How can one small protein satisfy both an exposed strand edge, with its hydrogen-bonding backbone, and an adjoining greasy surface bordered by charges? That is the problem posed by this site on UPF0251 protein Shal_3723 from Shewanella halifaxensis.

Target: MSRPKKCRHLSSCVPCSLFKPNGIPSSELEKIQLEADEFEALNLGDVQKLSQLDAAASMGISRQTFGYLLASARRKVATAVTQGQALLLPLNVKKD

Starting 64-residue minibinder: SYYYIFYYNLESENEENAKIFMEVIKKFLEKHGRGFYATARRADDDDDDDDDGSIIITIIFIIS

The two are predicted to dock like this:
Amino acid sequence: MSRPKKCRHLSSCVPCSLFKPNGIPSSELEKIQLEADEFEALNLGDVQKLSQLDAAASMGISRQTFGYLLASARRKVATAVTQGQALLLPLNVKKD
Amino acid sequence: SYYYIFYYNLESENEENAKIFMEVIKKFLEKHGRGFYATARRADDDDDDDDDGSIIITIIFIIS
Repeated sequence: MSRPKKCRHLSSCVPCSLFKPNGIPSSELEKIQLEADEFEALNLGDVQKLSQLDAAASMGISRQTFGYLLASARRKVATAVTQGQALLLPLNVKKD
Repeated sequence: SYYYIFYYNLESENEENAKIFMEVIKKFLEKHGRGFYATARRADDDDDDDDDGSIIITIIFIIS
């Protein structure tokens, strides 16, 4: 088992999207990784305001799973904002 | 009534993701805080249309 999927340099390569308090070096912050499916759940449920049923269908998952992803994603955002932690966004939700 | 201003940076090489995430933060703060105002701008205004420009988001939370 030689190596993971495709992205070999996840942590140390390109600058990814980073949401953090200003004035504190990122090396001093705890970091929370927002996963790509969690980010999409926020986009579909909170930004585009699809119903949970429609959002889950768009993602190809059950409504119950979508609800879980959305709750997990919301908790990560809340933790970052209220506890002054950095939130790492998934690199490349793909513009192209 | 007090206003507490929290200043956060969002550094992103993808403008579309940054806008989506800014809406996410806006919705979160409207749901859990009293009030919220945010603005976004590029670190390099009108730079060469490449994805090199970072977006800086200044977020103002209104807590009273």

All structures and binding effects here come from computer prediction, not from laboratory measurement.

The binder's first strand pairs with the backbone of target L18, K20 and N22. Its first helix lies across target F19, F39, L42 and V81, and its third strand also reaches target F19 and V81. Each variant is built from, and compared with, the best design so far, called the parent.

## Variant 1: Tryptophan on the strand

What does Y8→W/F21→M/E23→Y/F28→Q do?

Result: It is a poorer predicted binder. In the parent, binder Y8 rests against target F19, K20 and P21, while binder F21 and F28 cover hydrophobic surface and E23 meets target V47. The variant cannot be placed reliably. Altering three interface rings may spoil the fit, but no single mutation can be blamed.

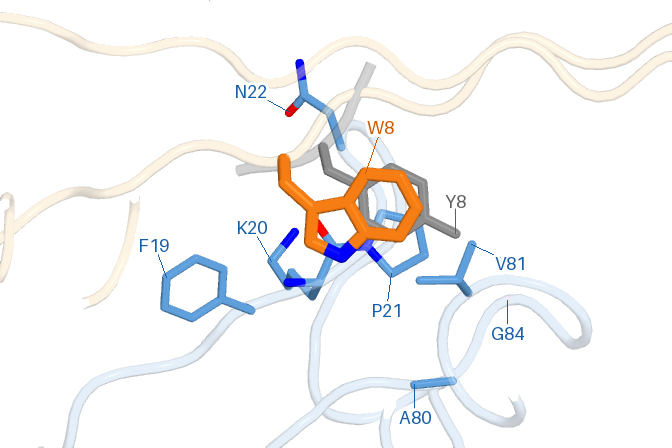
Y8→W near target F19, K20 and P21, with the old side chain gray, the new one orange and target residues blue. Only one of the repeated predictions is pictured each time, with dashes for its possible hydrogen bonds; only those that persist from model to model count as bonds in the text.

## Variant 2: Arginine on the strand

How does Y8→R/E13→Q/E23→Q/L29→T fare?

Result: The modelled interaction gets weaker, with no dependable binding geometry. Binder E13 and L29 had little or no target contact, and binder E23 touched target V47. A plausible cost is at position 8, where a flexible, charged chain replaces a ring beside nonpolar target F19 and P21.

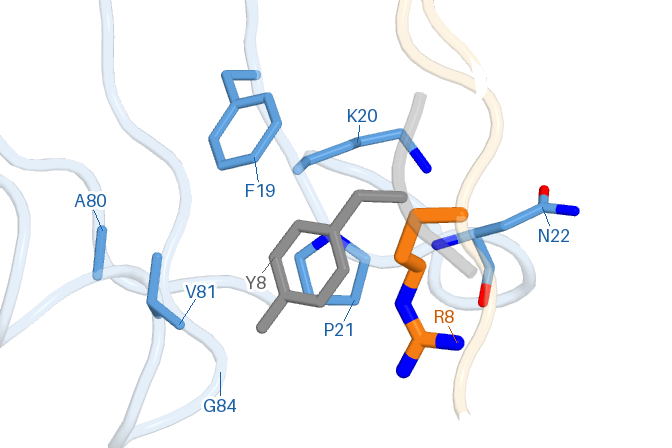
Y8→R overlaid on the parent's pose, near target F19, K20 and P21.

## Variant 3: Valine on the strand

What about Y8→V/E11→Q?

Result: This variant is less likely to bind, by the model, and its placement is uncertain. Binder E11 bonded to target L18 through its backbone, which glutamine could also do. Suspicion therefore falls on valine, which suits strands but lacks tyrosine's reach and broad face.

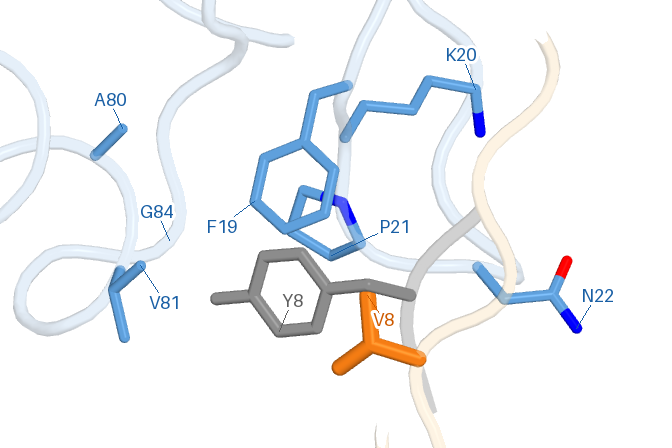
Y8→V overlaid on the parent's pose, near target F19, P21 and V81.

## Variant 4: A hydroxyl and an amide

What follows from Y8→F/N17→Q?

Result: The pair is computed to be favorable and becomes the parent. Binder F8 gives up tyrosine's hydrogen bond to the backbone of target V81, but keeps its other contacts and now nestles against target A80 and V81. On the helix, the longer Q17 still touches target F39, reaches target L89, and hydrogen-bonds to target S17 and the P90 backbone. Either mutation could supply the gain.

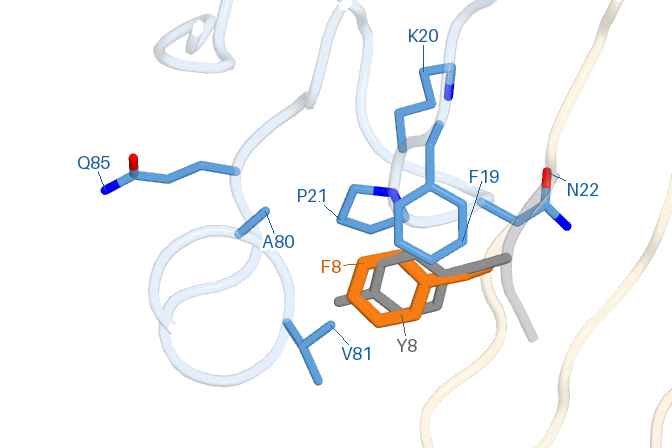
Y8→F among target F19, P21, A80 and V81.

## Variant 5: Two glutamates

Does N9→E/T58→E make a difference?

Result: Predicted binding stays about the same, so the parent stands. Binder E9 trades a hydrogen bond to target N22 for a salt bridge with target K20, keeping its backbone pairing. The exchange may simply be even. Binder position 58 has no lasting target contact either way.

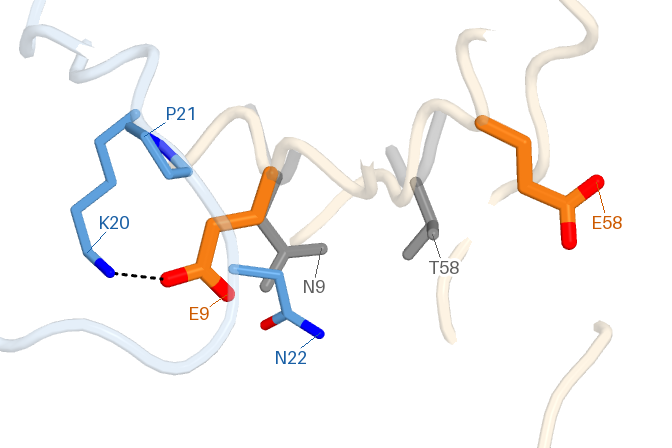
N9→E/T58→E, with target K20, P21 and N22.

## Variant 6: Glutamate and a loop valine

And N9→E/G53→V?

Result: The modelled interaction is essentially unchanged, and neither mutation is kept. The salt bridge to target K20 again replaces the bond to target N22. Binder V53 stays off the interface, while binder I59 gains contact with target V81.

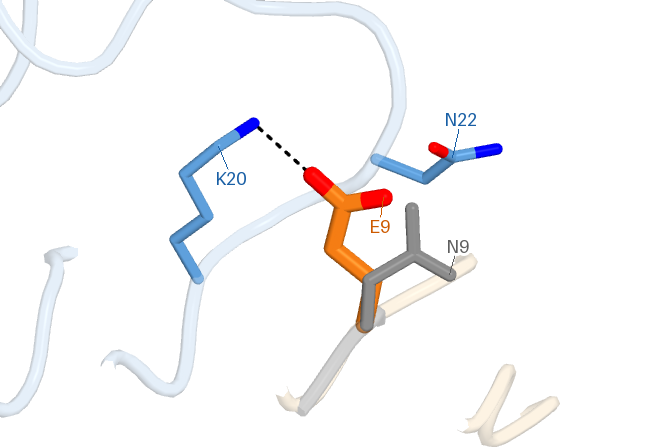
N9→E beside target K20 and N22.

## Variant 7: Strand, loop and helix

What is the effect of Y7→I/E11→S/E13→D/F21→Y?

Result: It is a far poorer predicted binder, with no trustworthy placement. Binder Y7 and E11 contributed backbone bonds, and E13 had no steady contact. Binder F21, however, sat among target F19, F39, L87 and L89. Burying a hydroxyl in such oily surroundings is probably costly, though this variant does not isolate it.

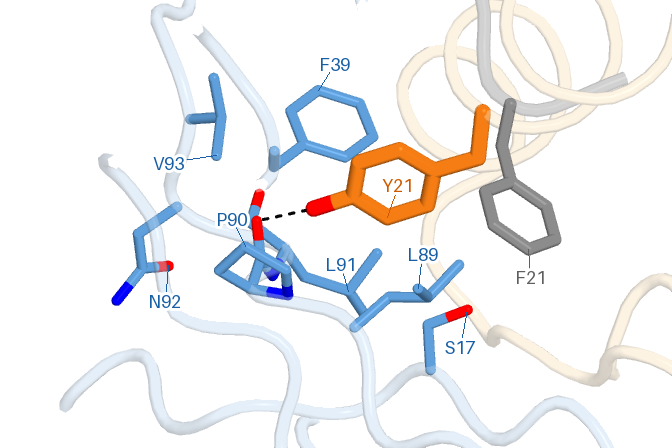
F21→Y, with target S17, F39, L89 and P90.

## Variant 8: Tyrosines on the helix

How does the design respond to E11→V/I20→T/V24→Y/I25→Y?

Result: The modelled interaction gets much weaker. Binder I20 lay against target F39 and N43, binder V24 against target L42, and binder I25 against target F19. No reliable complex emerges, perhaps because the tyrosines crowd this face while threonine makes it more polar.

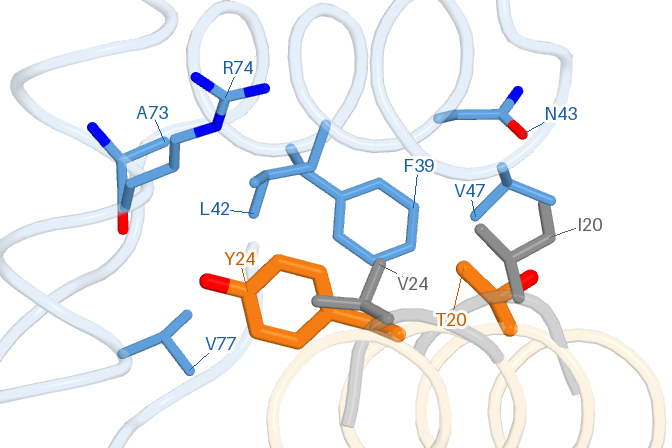
I20→T/V24→Y overlaid on the parent's pose, near target F39, L42, N43 and V77.

## Variant 9: Glutamate and histidine

Where does N9→E/F61→H lead?

Result: It is about as likely to bind, by the model, and is not kept. Binder E9 repeats its exchange of polar partners. On the third strand, H61 loses phenylalanine's contact with target V81, but binder I59 picks that residue up, possibly compensating.

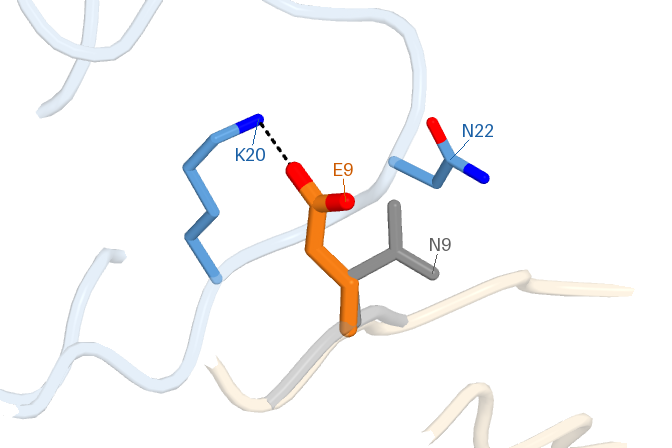
N9→E with target K20 and N22.

## Variant 10: Swapping aromatics

What happens with Y7→F/F36→Y?

Result: This is a better predicted binder and the new parent. Binder F7 keeps its backbone bond to target N22 and now also leans against that residue. Binder position 36, in a loop, stays off the interface. So modest a contact change does not fully explain the gain.

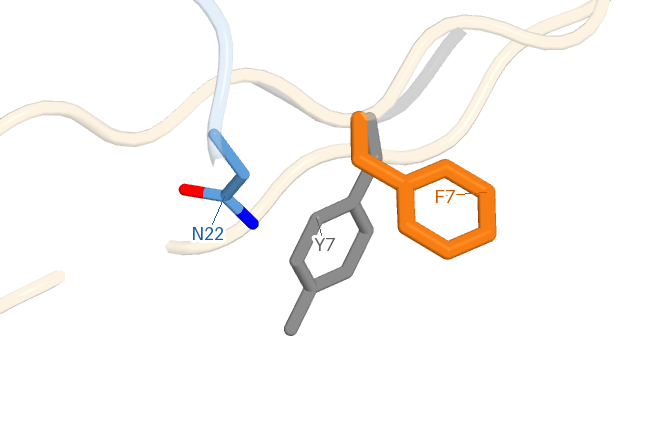
Y7→F beside target N22.

## Variant 11: Lysine and threonine

How does E23→K/I25→T compare?

Result: The pair is computed to be strongly unfavorable, leaving the binder without a well-defined position. Binder E23 touched target V47, and binder I25 touched target F19. Threonine may be too polar beside that ring, and the charge reversal may also hurt.

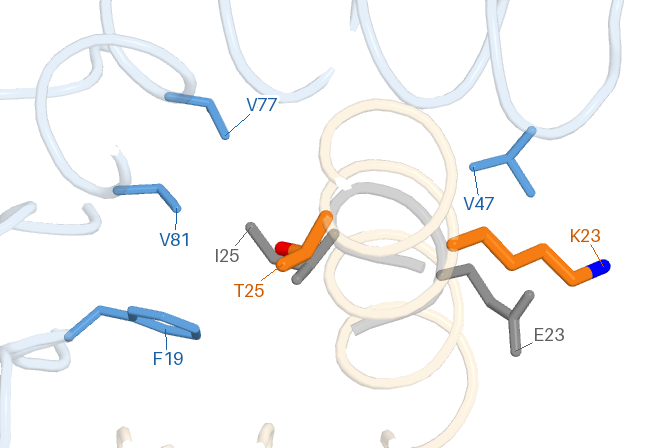
E23→K/I25→T, with target F19, V47, V77 and V81.

## Variant 12: Along the helix

What comes of I25→V/K27→R/F28→T/K31→R?

Result: The modelled interaction gets stronger, and all four mutations are carried forward. Binder V25 keeps a nonpolar contact with target F19. Binder R27, like the lysine, touches target D46 near the like-charged target K49. The smaller T28 meets target V77 and A78 instead of A78 and V81.

Binder R31 joins the interface, forming a salt bridge with target D46 and lying against target R74 despite their shared charge. That bridge is a plausible, unisolated source of the gain. The strand adjusts too: binder F8 and L10 add contacts, while the N9 side-chain bond to target N22 and the E11 backbone bond to target L18 disappear.

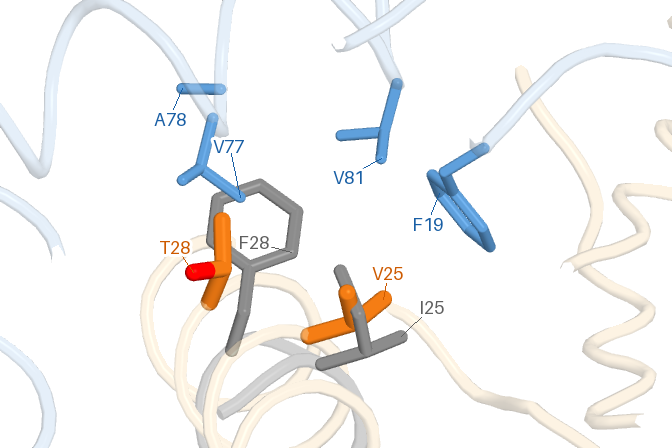
I25→V/F28→T near target F19, V77, A78 and V81.

## Variant 13: Leucine and alanine

What does F8→L/V24→A change?

Result: The design is far less likely to bind, by the model. Binder L8 retains target F19 and P21 but loses K20, A80, V81 and G84. Binder A24 reaches target L42 but no longer V77, and the whole binder shifts. Both side chains seem too small to fill their sites.

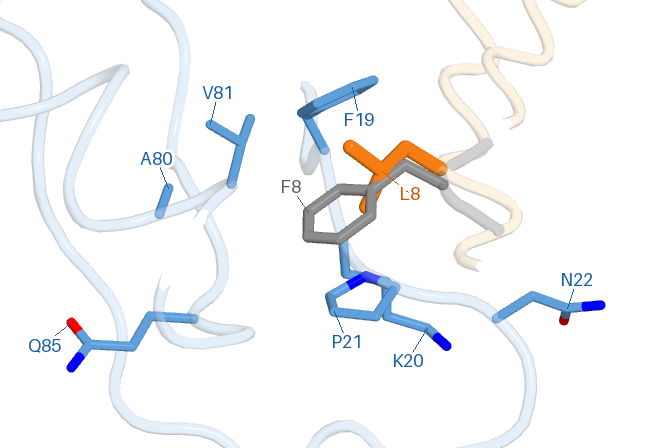
F8→L among target F19, P21, A80 and V81.

## Variant 14: Leucines on the third strand

How does I59→L/F61→L perform?

Result: It is a poorer predicted binder. The leucines still touch target F19 and V81, respectively, and hydrogen bonds to target S17 and L18 even return elsewhere. The contacts do not explain this decline.

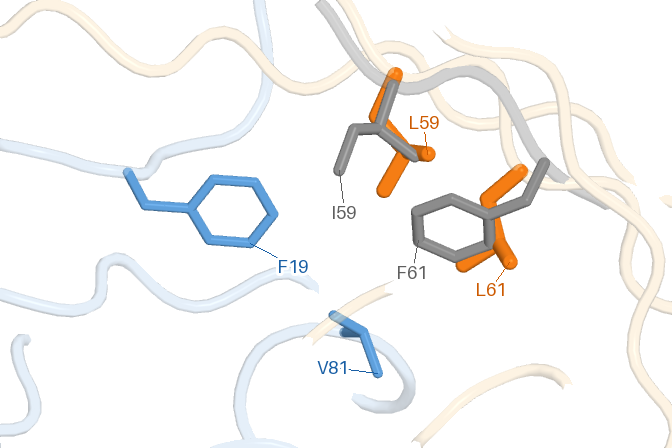
I59→L/F61→L beside target F19 and V81.

## Variant 15: At the margins

What about Y4→R/H32→L?

Result: The change is computed to be favorable, and this variant becomes the parent. Binder position 4 has no steady target contact before or after. On the helix, H32 grazed target A78, whereas L32 brushes target V81 and T82. Binder F21 gains target L34 and binder L29 gains target V81, so the benefit may come indirectly from how the helix sits.

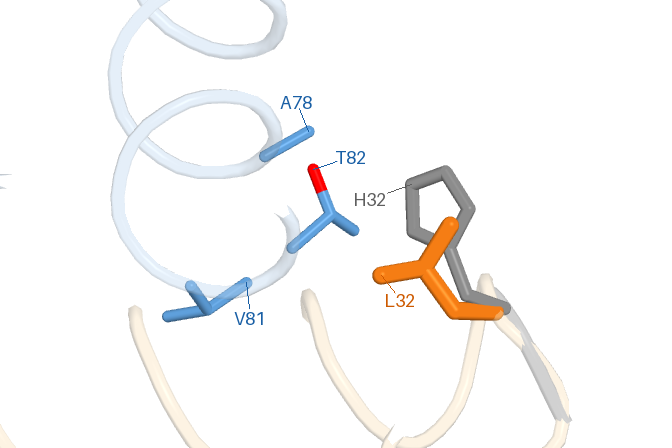
H32→L near target A78, V81 and T82.

## Variant 16: Across the interface

What does N9→E/N14→S/V24→A/R31→S bring?

Result: The modelled interaction gets far weaker. In the binder's loop, S14 loses asparagine's hydrogen bond to target N92. Binder A24 again lets go of target V77, and S31 forfeits the salt bridge with target D46. Binder E9 pairs with target K20, as in earlier neutral variants, so the shortened side chains are the likelier causes.

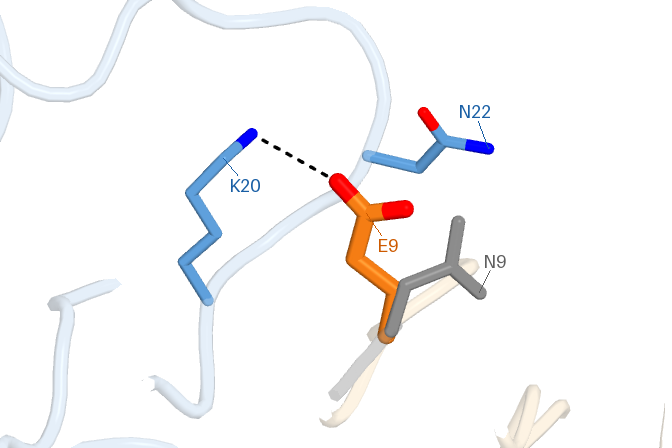
N9→E next to target K20 and N22.

## Variant 17: Small side chains

What is the outcome of S12→A/A43→V?

Result: The pair is computed to be unfavorable. Without its hydroxyl, binder position 12 loses its hydrogen bond to target S17, and binder Q17 parts from target L89 and P90. Binder position 43 stays off the interface, which suggests the serine helps hold this region in place.

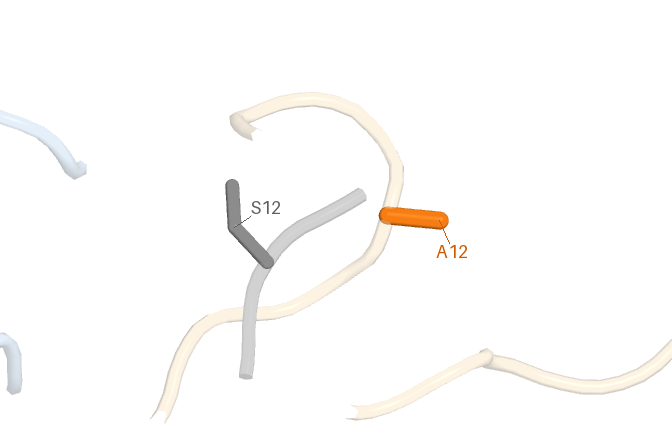
S12→A with the parent overlaid on the variant's pose and no target residue close enough to draw.

## What this target wants

Variant 15 is the best design overall and a far better predicted binder than the start, with a confidently modelled interface. It carries Y4→R/Y7→F/Y8→F/N17→Q/I25→V/K27→R/F28→T/K31→R/H32→L/F36→Y.

Final design: SYYRIFFFNLESENEEQAKIFMEVVKRTLERLGRGYYATARRADDDDDDDDDGSIIITIIFIIS

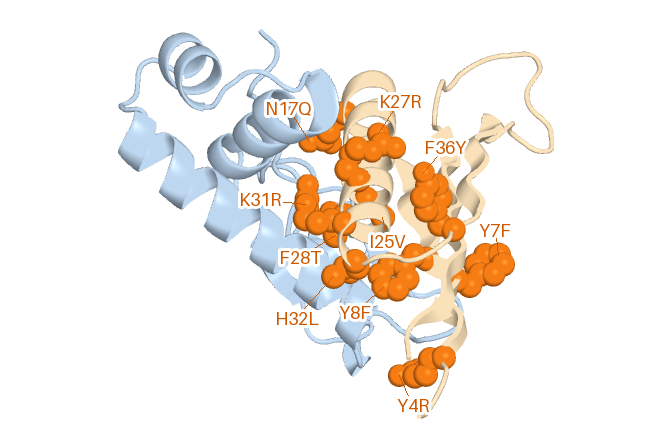
The final complex, with the target pale blue, the binder pale orange and side chains that differ from the start as orange spheres.

The predictions favor a binder strand whose positions 7 and 9 pair with the backbone of target N22 and K20, with phenylalanine between them against target F19 and P21. On the helix, they favor a nonpolar face of I20, F21, V24 and valine or isoleucine at 25, covering target F19, F39, L42 and V77. Around that core, they favor polar side chains that reach a partner: binder S12 to target S17, N14 to target N92, Q17 to the target P90 backbone, and R31 to target D46.

Because mutations came in groups, individual preferences remain inferences. Still, the predictions argue against tryptophan, arginine, valine or leucine at binder position 8, against hydroxyls or extra bulk at 20, 21, 24 and 25, and against trimming V24 or the polar contacts. A salt bridge to target K20 that merely replaces a hydrogen bond brings no clear predicted benefit.